The target was Cro, a DNA-binding transcriptional regulator. Its site comprised a helical patch of hydrophobic and basic side chains, together with the loop and short helical segments leading to the end of the chain.

Target sequence: MSQTSTFQSLVGYFGTQIKTAELLKVDQATVSGWVRGKHGMSPAVALRAQKLTGGAFTAAQLCPSVFTEPPLDEVASQ

Starting minibinder, 85 residues: SLEYIKNIVKRYQSPWYKVLRLKLKAVKAGKKPKAADKEVKGAESKKIAAELNEQLKDPETLAYLERFVANLEKAYKLAKKKLAA

Folding the sequences together gives this model.
Amino acid sequence: MSQTSTFQSLVGYFGTQIKTAELLKVDQATVSGWVRGKHGMSPAVALRAQKLTGGAFTAAQLCPSVFTEPPLDEVASQ
Amino acid sequence: SLEYIKNIVKRYQSPWYKVLRLKLKAVKAGKKPKAADKEVKGAESKKIAAELNEQLKDPETLAYLERFVANLEKAYKLAKKKLAA
Repeated sequence: MSQTSTFQSLVGYFGTQIKTAELLKVDQATVSGWVRGKHGMSPAVALRAQKLTGGAFTAAQLCPSVFTEPPLDEVASQ
Repeated sequence: SLEYIKNIVKRYQSPWYKVLRLKLKAVKAGKKPKAADKEVKGAESKKIAAELNEQLKDPETLAYLERFVANLEKAYKLAKKKLAA
């Protein structure tokens, strides 16, 4: 799943881009930028979204460059 | 793959994780995360520090990040060992 698809799903979860911006404490232009692929989501906002959605969207899904958790078994087997 | 292992090392050493580790160290010493700000250098890292000061006020987020960093540290040590071999 692409990052833009993930953000489109997040917007759908909250309802609208305006509501998403309000709940995540960012301006609407920032949300539009996520959906259009103009920029990524910051780690701080990803943590807020994870908390607000009760984990329906994880920080790792929203900001994978920072939050992807490597499984220790996989690291050991490399 | 070697690239997978190198990515783990690079991520653990990134500005975001460096600042987070400094703040978690302060918390373990019984201090507020903001106490670590004086050890943070550079504009990008200072932005990260301000954001983390806000996020670490939430106990649930603090617990999540403590567990997450502990796991990443274990992965980092294994990755370093693989790179040295």

All structures and outcomes here were computed rather than measured, and real binding may differ.

In the starting model, binder helices 1 and 5 flanked the target's C-terminal stretch, P70 to Q78. Helix 2 lay against target P43, V66 and F67, while the region from helix 4 into helix 5 faced target A44, L47 and K51. This design served as the first lead.

## Variant 1: R11H

The R11H variant was built from the starting design and was predicted to be the stronger binder. In helix 1, arginine had rested against target V66 and hydrogen-bonded to the backbone of T68. Histidine kept the packing and bonded to the backbone of V66 itself, a nearer partner that may suit a shorter, less flexible side chain. This became the current lead.

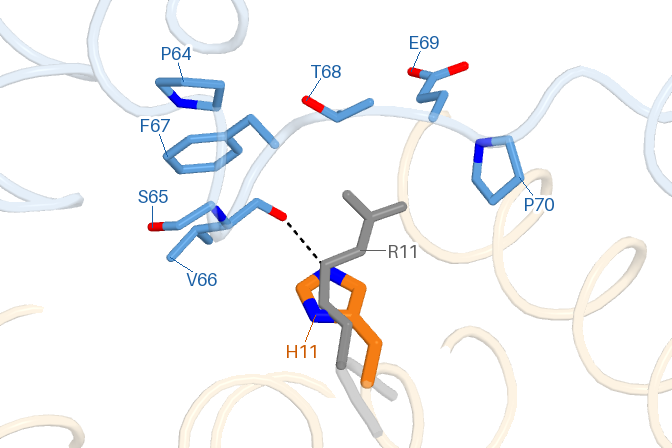
R11H beside target V66 and T68, with the old side chain gray, the new one orange and target residues blue. The close-ups each come from a single predicted structure, whose polar contacts are dashed; some don't hold up in repeat predictions, and the text doesn't count them.

## Variant 2: L78A

In the model, L78A performed far worse than the current lead. The helix 5 leucine had covered target V75 and A76, whereas alanine only grazed V75. Binder N71 also lost its hydrogen bond to target E69. A methyl group was probably too small for this hydrophobic patch, and leucine was kept.

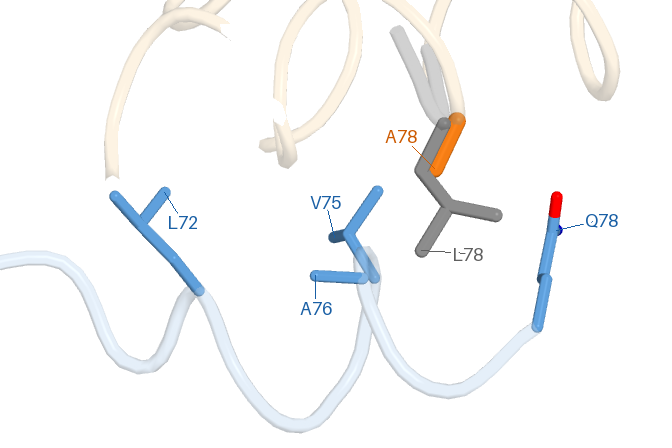
L78A with target L72, V75, A76 and Q78.

## Variant 3: K82S

With K82S, predicted binding worsened sharply. Near the end of helix 5, lysine had lain along target A76 and Q78 and hydrogen-bonded to both backbones. Serine, apparently too short to do either job, merely brushed V75. Binder Y4 also traded target E74 and Q78 for P71. The mutation was dropped.

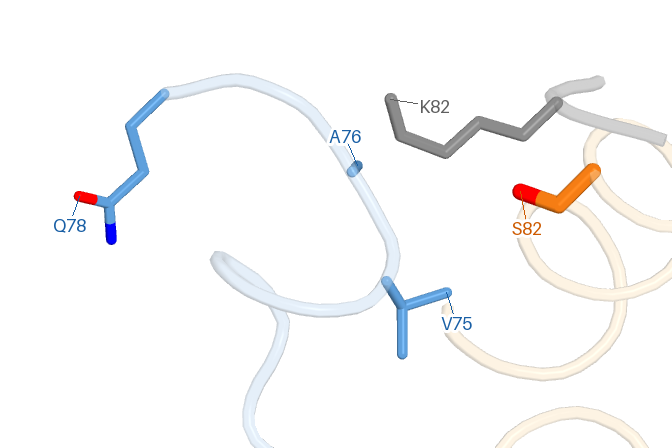
K82S with target V75, A76 and Q78.

## Variant 4: S1V

The S1V variant's computed affinity sank far below that of the current lead. The binder's first residue had made a backbone hydrogen bond to target Q78, but valine found no lasting partner. Binder Y4 left target V75 and Q78 for P71, and binder I8 lost V75, suggesting that the terminus helped align helix 1 with the target's tail. Serine stayed.

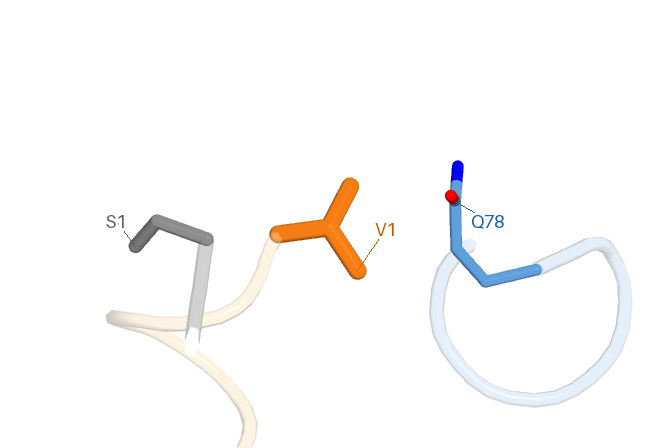
S1V near target Q78, with the old binder laid onto the new pose.

## Variant 5: I5S and E60N

For I5S with E60N, predicted binding went down steeply. I5 in helix 1 had touched target Q78, and E60 in helix 5 had formed a salt bridge with target K51. The mutations removed both nonpolar bulk and a charge, but the complex could not be placed reliably, so neither could be singled out. Both were discarded.

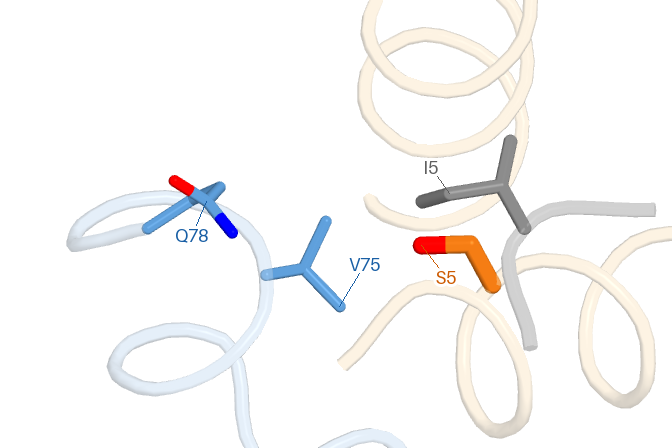
I5S with target V75 and Q78.

## Variant 6: E51D

The model suggested that E51D made little difference to recognition of the target. Both acids sat against target A44 from helix 4, so this contact apparently did not need glutamate's extra methylene. The current lead retained E51.

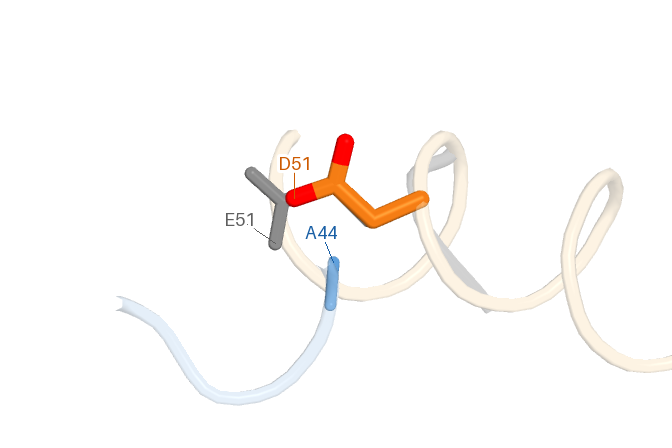
E51D beside target A44.

## Variant 7: D58E

Built from the current lead, D58E was predicted to be the weaker binder. This loop residue kept its packing and salt bridge with target K51, but binder E60 lost its own bridge to that lysine. The shorter aspartate may leave room for two acids to share one positive charge, and it was retained.

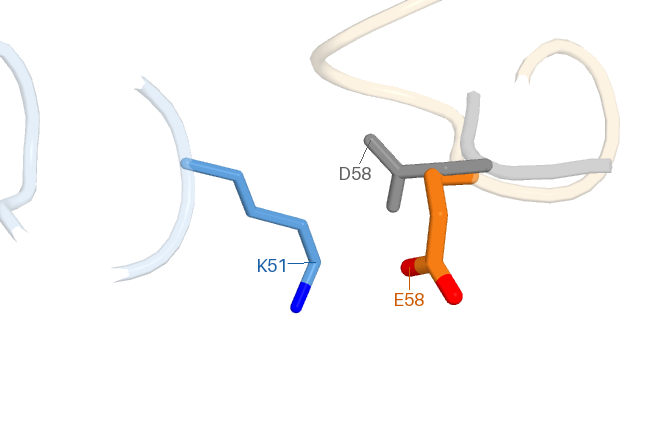
D58E beside target K51.

## Variant 8: H11N and Q55L

The variant combining H11N and Q55L performed better than the current lead in the prediction. Asparagine preserved the hydrogen bond to the backbone of target V66, though not histidine's packing. In helix 4, leucine gave up glutamine's bond to the backbone of target A44 but stayed against A44 and L47, plausibly a better match for those nonpolar side chains.

Binder W16 gained target L47, while binder T61 lost it and binder Y64 lost target Q50 and F67. Neither mutation was tested alone, and both entered the current lead.

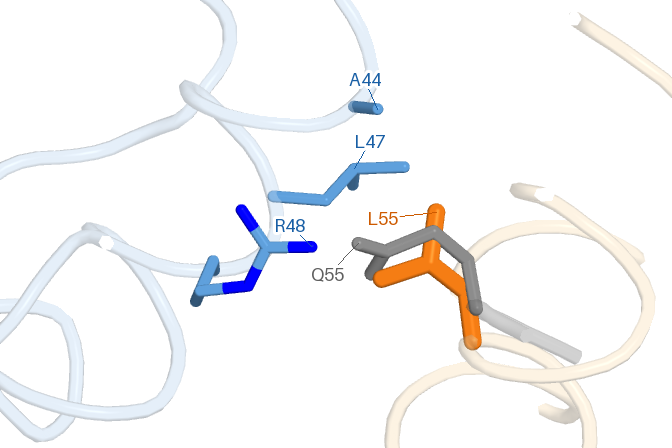
Q55L with target A44, L47 and R48.

## Variant 9: W16S

Modelled binding worsened with W16S. From helix 2, tryptophan had spanned target P43, A44, L47, V66 and F67, and serine held none of them. Binder N11 also lost its hydrogen bond to V66. Binder Y64 picked up target A59 and F67, but this seemingly could not replace the broad cover of the ring. Tryptophan stayed.

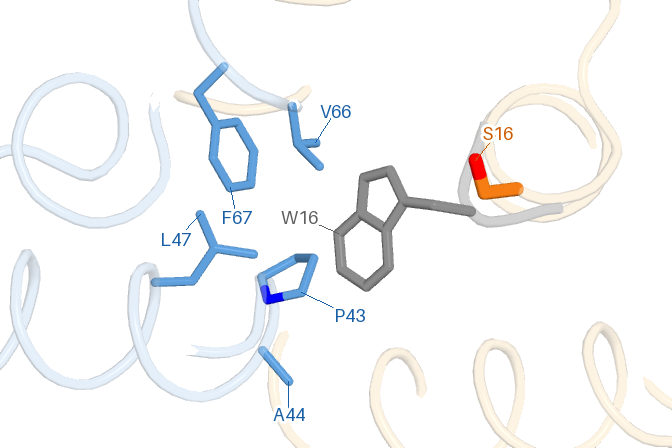
W16S with target P43, A44, L47, V66 and F67.

## Variant 10: W16S, E51V and L78F

With W16S, E51V and L78F together, expected affinity fell far below that of the current lead. The replaced residues had touched, respectively, the target's patch around P43 and F67, its A44, and its V75 and A76. No dependable arrangement emerged, so new contacts could not explain the loss. W16S had already been unfavorable alone, but the roles of the other two were unresolved. None was kept.

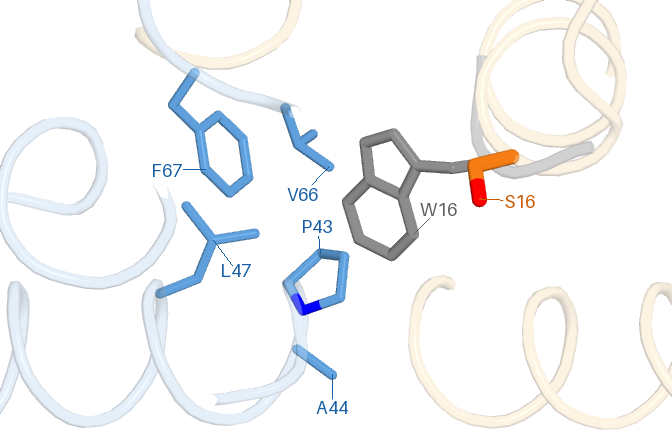
W16S near target P43, V66 and F67, with the variant laid onto the earlier design's pose.

## Variant 11: F68P

For F68P, predicted binding stayed about level. In helix 5, phenylalanine had leaned on target F67 and E69, while proline scarcely reached E69. Binder L72 lost target P70, and binder L78 lost target A76.

Proline usually strains a helix, which made the tolerance surprising. A new hydrogen bond from binder N11 to the backbone of target S65, and contact between binder Y64 and target Q50, may have compensated. The current lead was unchanged.

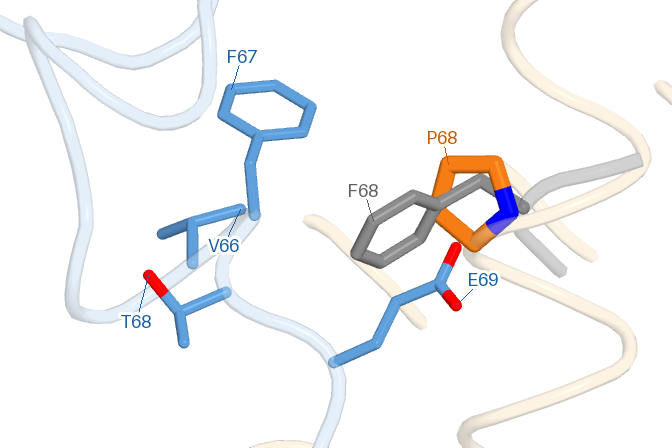
F68P with target V66, F67, T68 and E69.

## Variant 12: A50E and F68P

The model suggested that A50E with F68P left recognition roughly as it was. Position 50 in helix 4 had no stable target partner before or after, and proline again only skimmed target E69. Binder L72 and A75 lost target P70, and binder N71 lost its bond to E69. Possibly offsetting this, binder Y64 gained target Q50 and A59, and binder R67 settled against E69. Neither mutation was adopted.

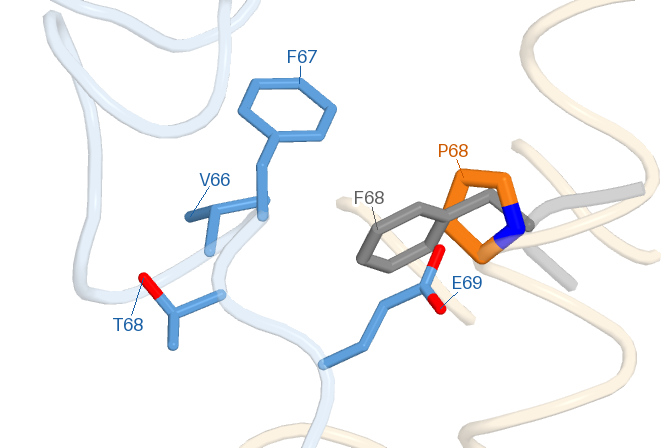
F68P in the double variant, beside target F67 and E69.

## Variant 13: N11S, L55F and L78F

The N11S, L55F and L78F variant was predicted to be a much weaker binder than the current lead. Serine kept the bond to the backbone of target V66, and F55 added target R48 to A44 and L47. F78, however, lost target V75 and A76. Binder S1 also released target Q78, and binder Y4 left target E74 and V75.

The losses clustered at the target's tail, suggesting that an aromatic ring fitted poorly at position 78, although L78F was never isolated. All three mutations were dropped.

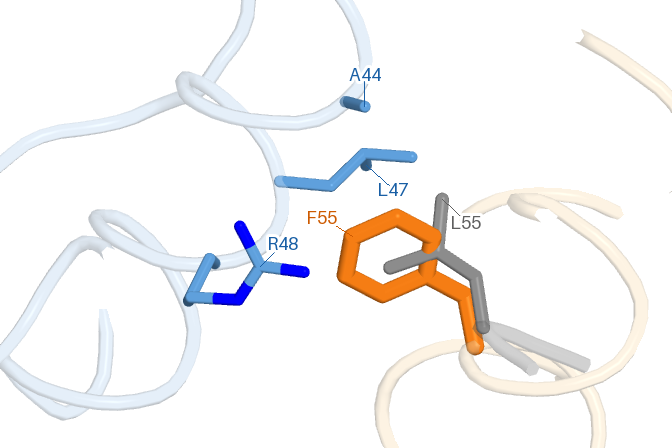
L55F with target A44, L47 and R48.

## Variant 14: N71H

N71H outperformed the current lead in the model. Like asparagine, this helix 5 histidine touched and hydrogen-bonded to target E69, but it also reached target L72 and bonded to the backbone of target P70. The ring probably helped by adding packing surface while remaining polar. Binder L78 shifted from target V75 and A76 to target L72. The variant became the current lead.

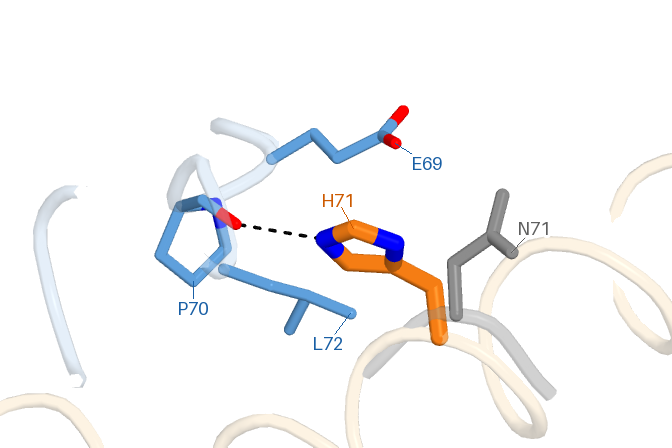
N71H with target E69, P70 and L72.

## Variant 15: S1R, W16V and E60K

With S1R, W16V and E60K, computed binding worsened greatly. R1 lost the backbone bond to target Q78 and hardly met it, while V16 held only P43 and V66 of the target's hydrophobic patch. K60 lost the salt bridge to target K51, as did binder D58, consistent with repulsion between the lysines. Binder H71 also lost its bond to target E69. With several regions disturbed, no single cause could be assigned, and the variant was set aside.

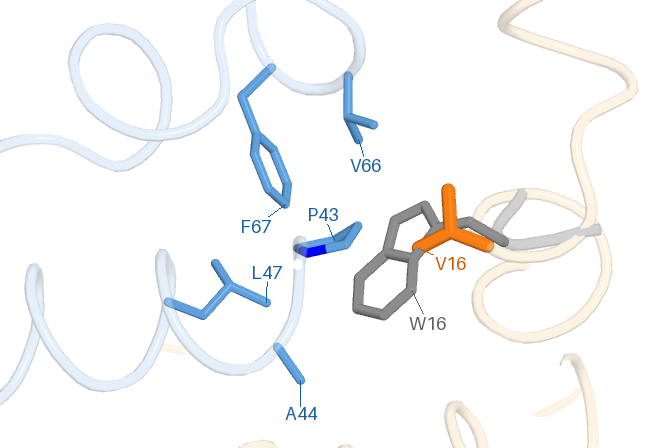
W16V with target P43, A44, L47, V66 and F67.

## Variant 16: W16F, Y17F and L78I

The model suggested that W16F, Y17F and L78I together enhanced recognition over the current lead. In helix 2, F16 kept target P43, V66 and F67 while giving up A44 and L47. F17 still lay on V66 but, lacking the hydroxyl, no longer bonded to its backbone.

I78 touched target L72, V75 and A76, where leucine had reached only L72, and binder L55 gained target R48. Wider coverage of the tail may have contributed, but the gain could be credited only to the set. All three were carried forward.

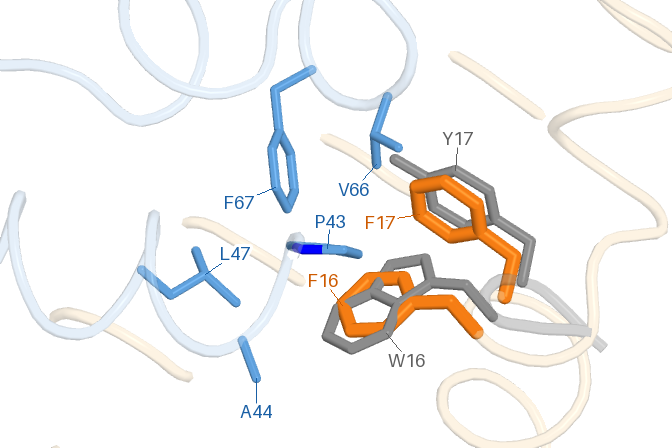
W16F and Y17F with target P43, A44, L47, V66 and F67.

## Final design

Variant 16 was the best overall, with a confidently modelled interface and far better predicted binding than the start. It carried R11N, W16F, Y17F, Q55L, N71H and L78I.

Final sequence: SLEYIKNIVKNYQSPFFKVLRLKLKAVKAGKKPKAADKEVKGAESKKIAAELNELLKDPETLAYLERFVAHLEKAYKIAKKKLAA

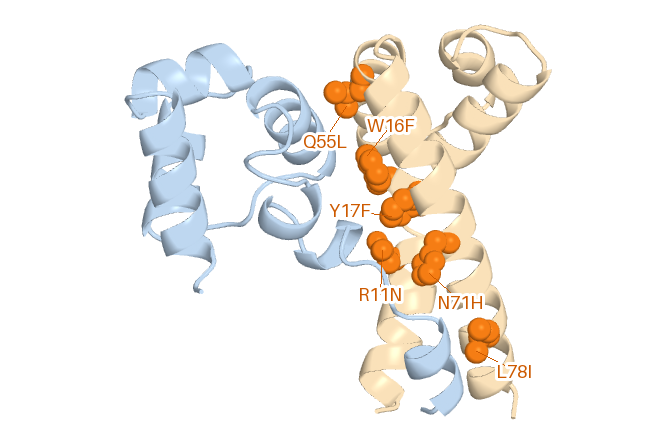
The final complex, with the target pale blue, the binder pale orange and side chains that differ from the start as orange spheres.

## What the target wants from a binder

Along the target's tail, the predictions favored a branched aliphatic residue at binder position 78, histidine at 71 against target E69 to L72, and a long lysine at 82 to reach the backbone. Binder S1 was preferred at the terminus, with Y4, I5 and I8 packing nearby.

On the hydrophobic patch, they favored an aromatic ring at binder position 16 and a compact hydrogen-bond donor at 11 for the backbone of target V66. Phenylalanine at 17 and leucine at 55 did well in combinations. Target K51 was best served by the acidic pair of binder D58 and E60, and in the final model binder E54 bridged target K25 and R48. The binder tolerated E51D and F68P, the latter also with A50E, without gain.

The predictions argued against small side chains at binder positions 16, 78 and 82, valine at 1, and a longer acid at 58. Less firmly, since these appeared only in combinations, they also disfavored phenylalanine at 78, serine at 5 and loss of the negative charge at 60.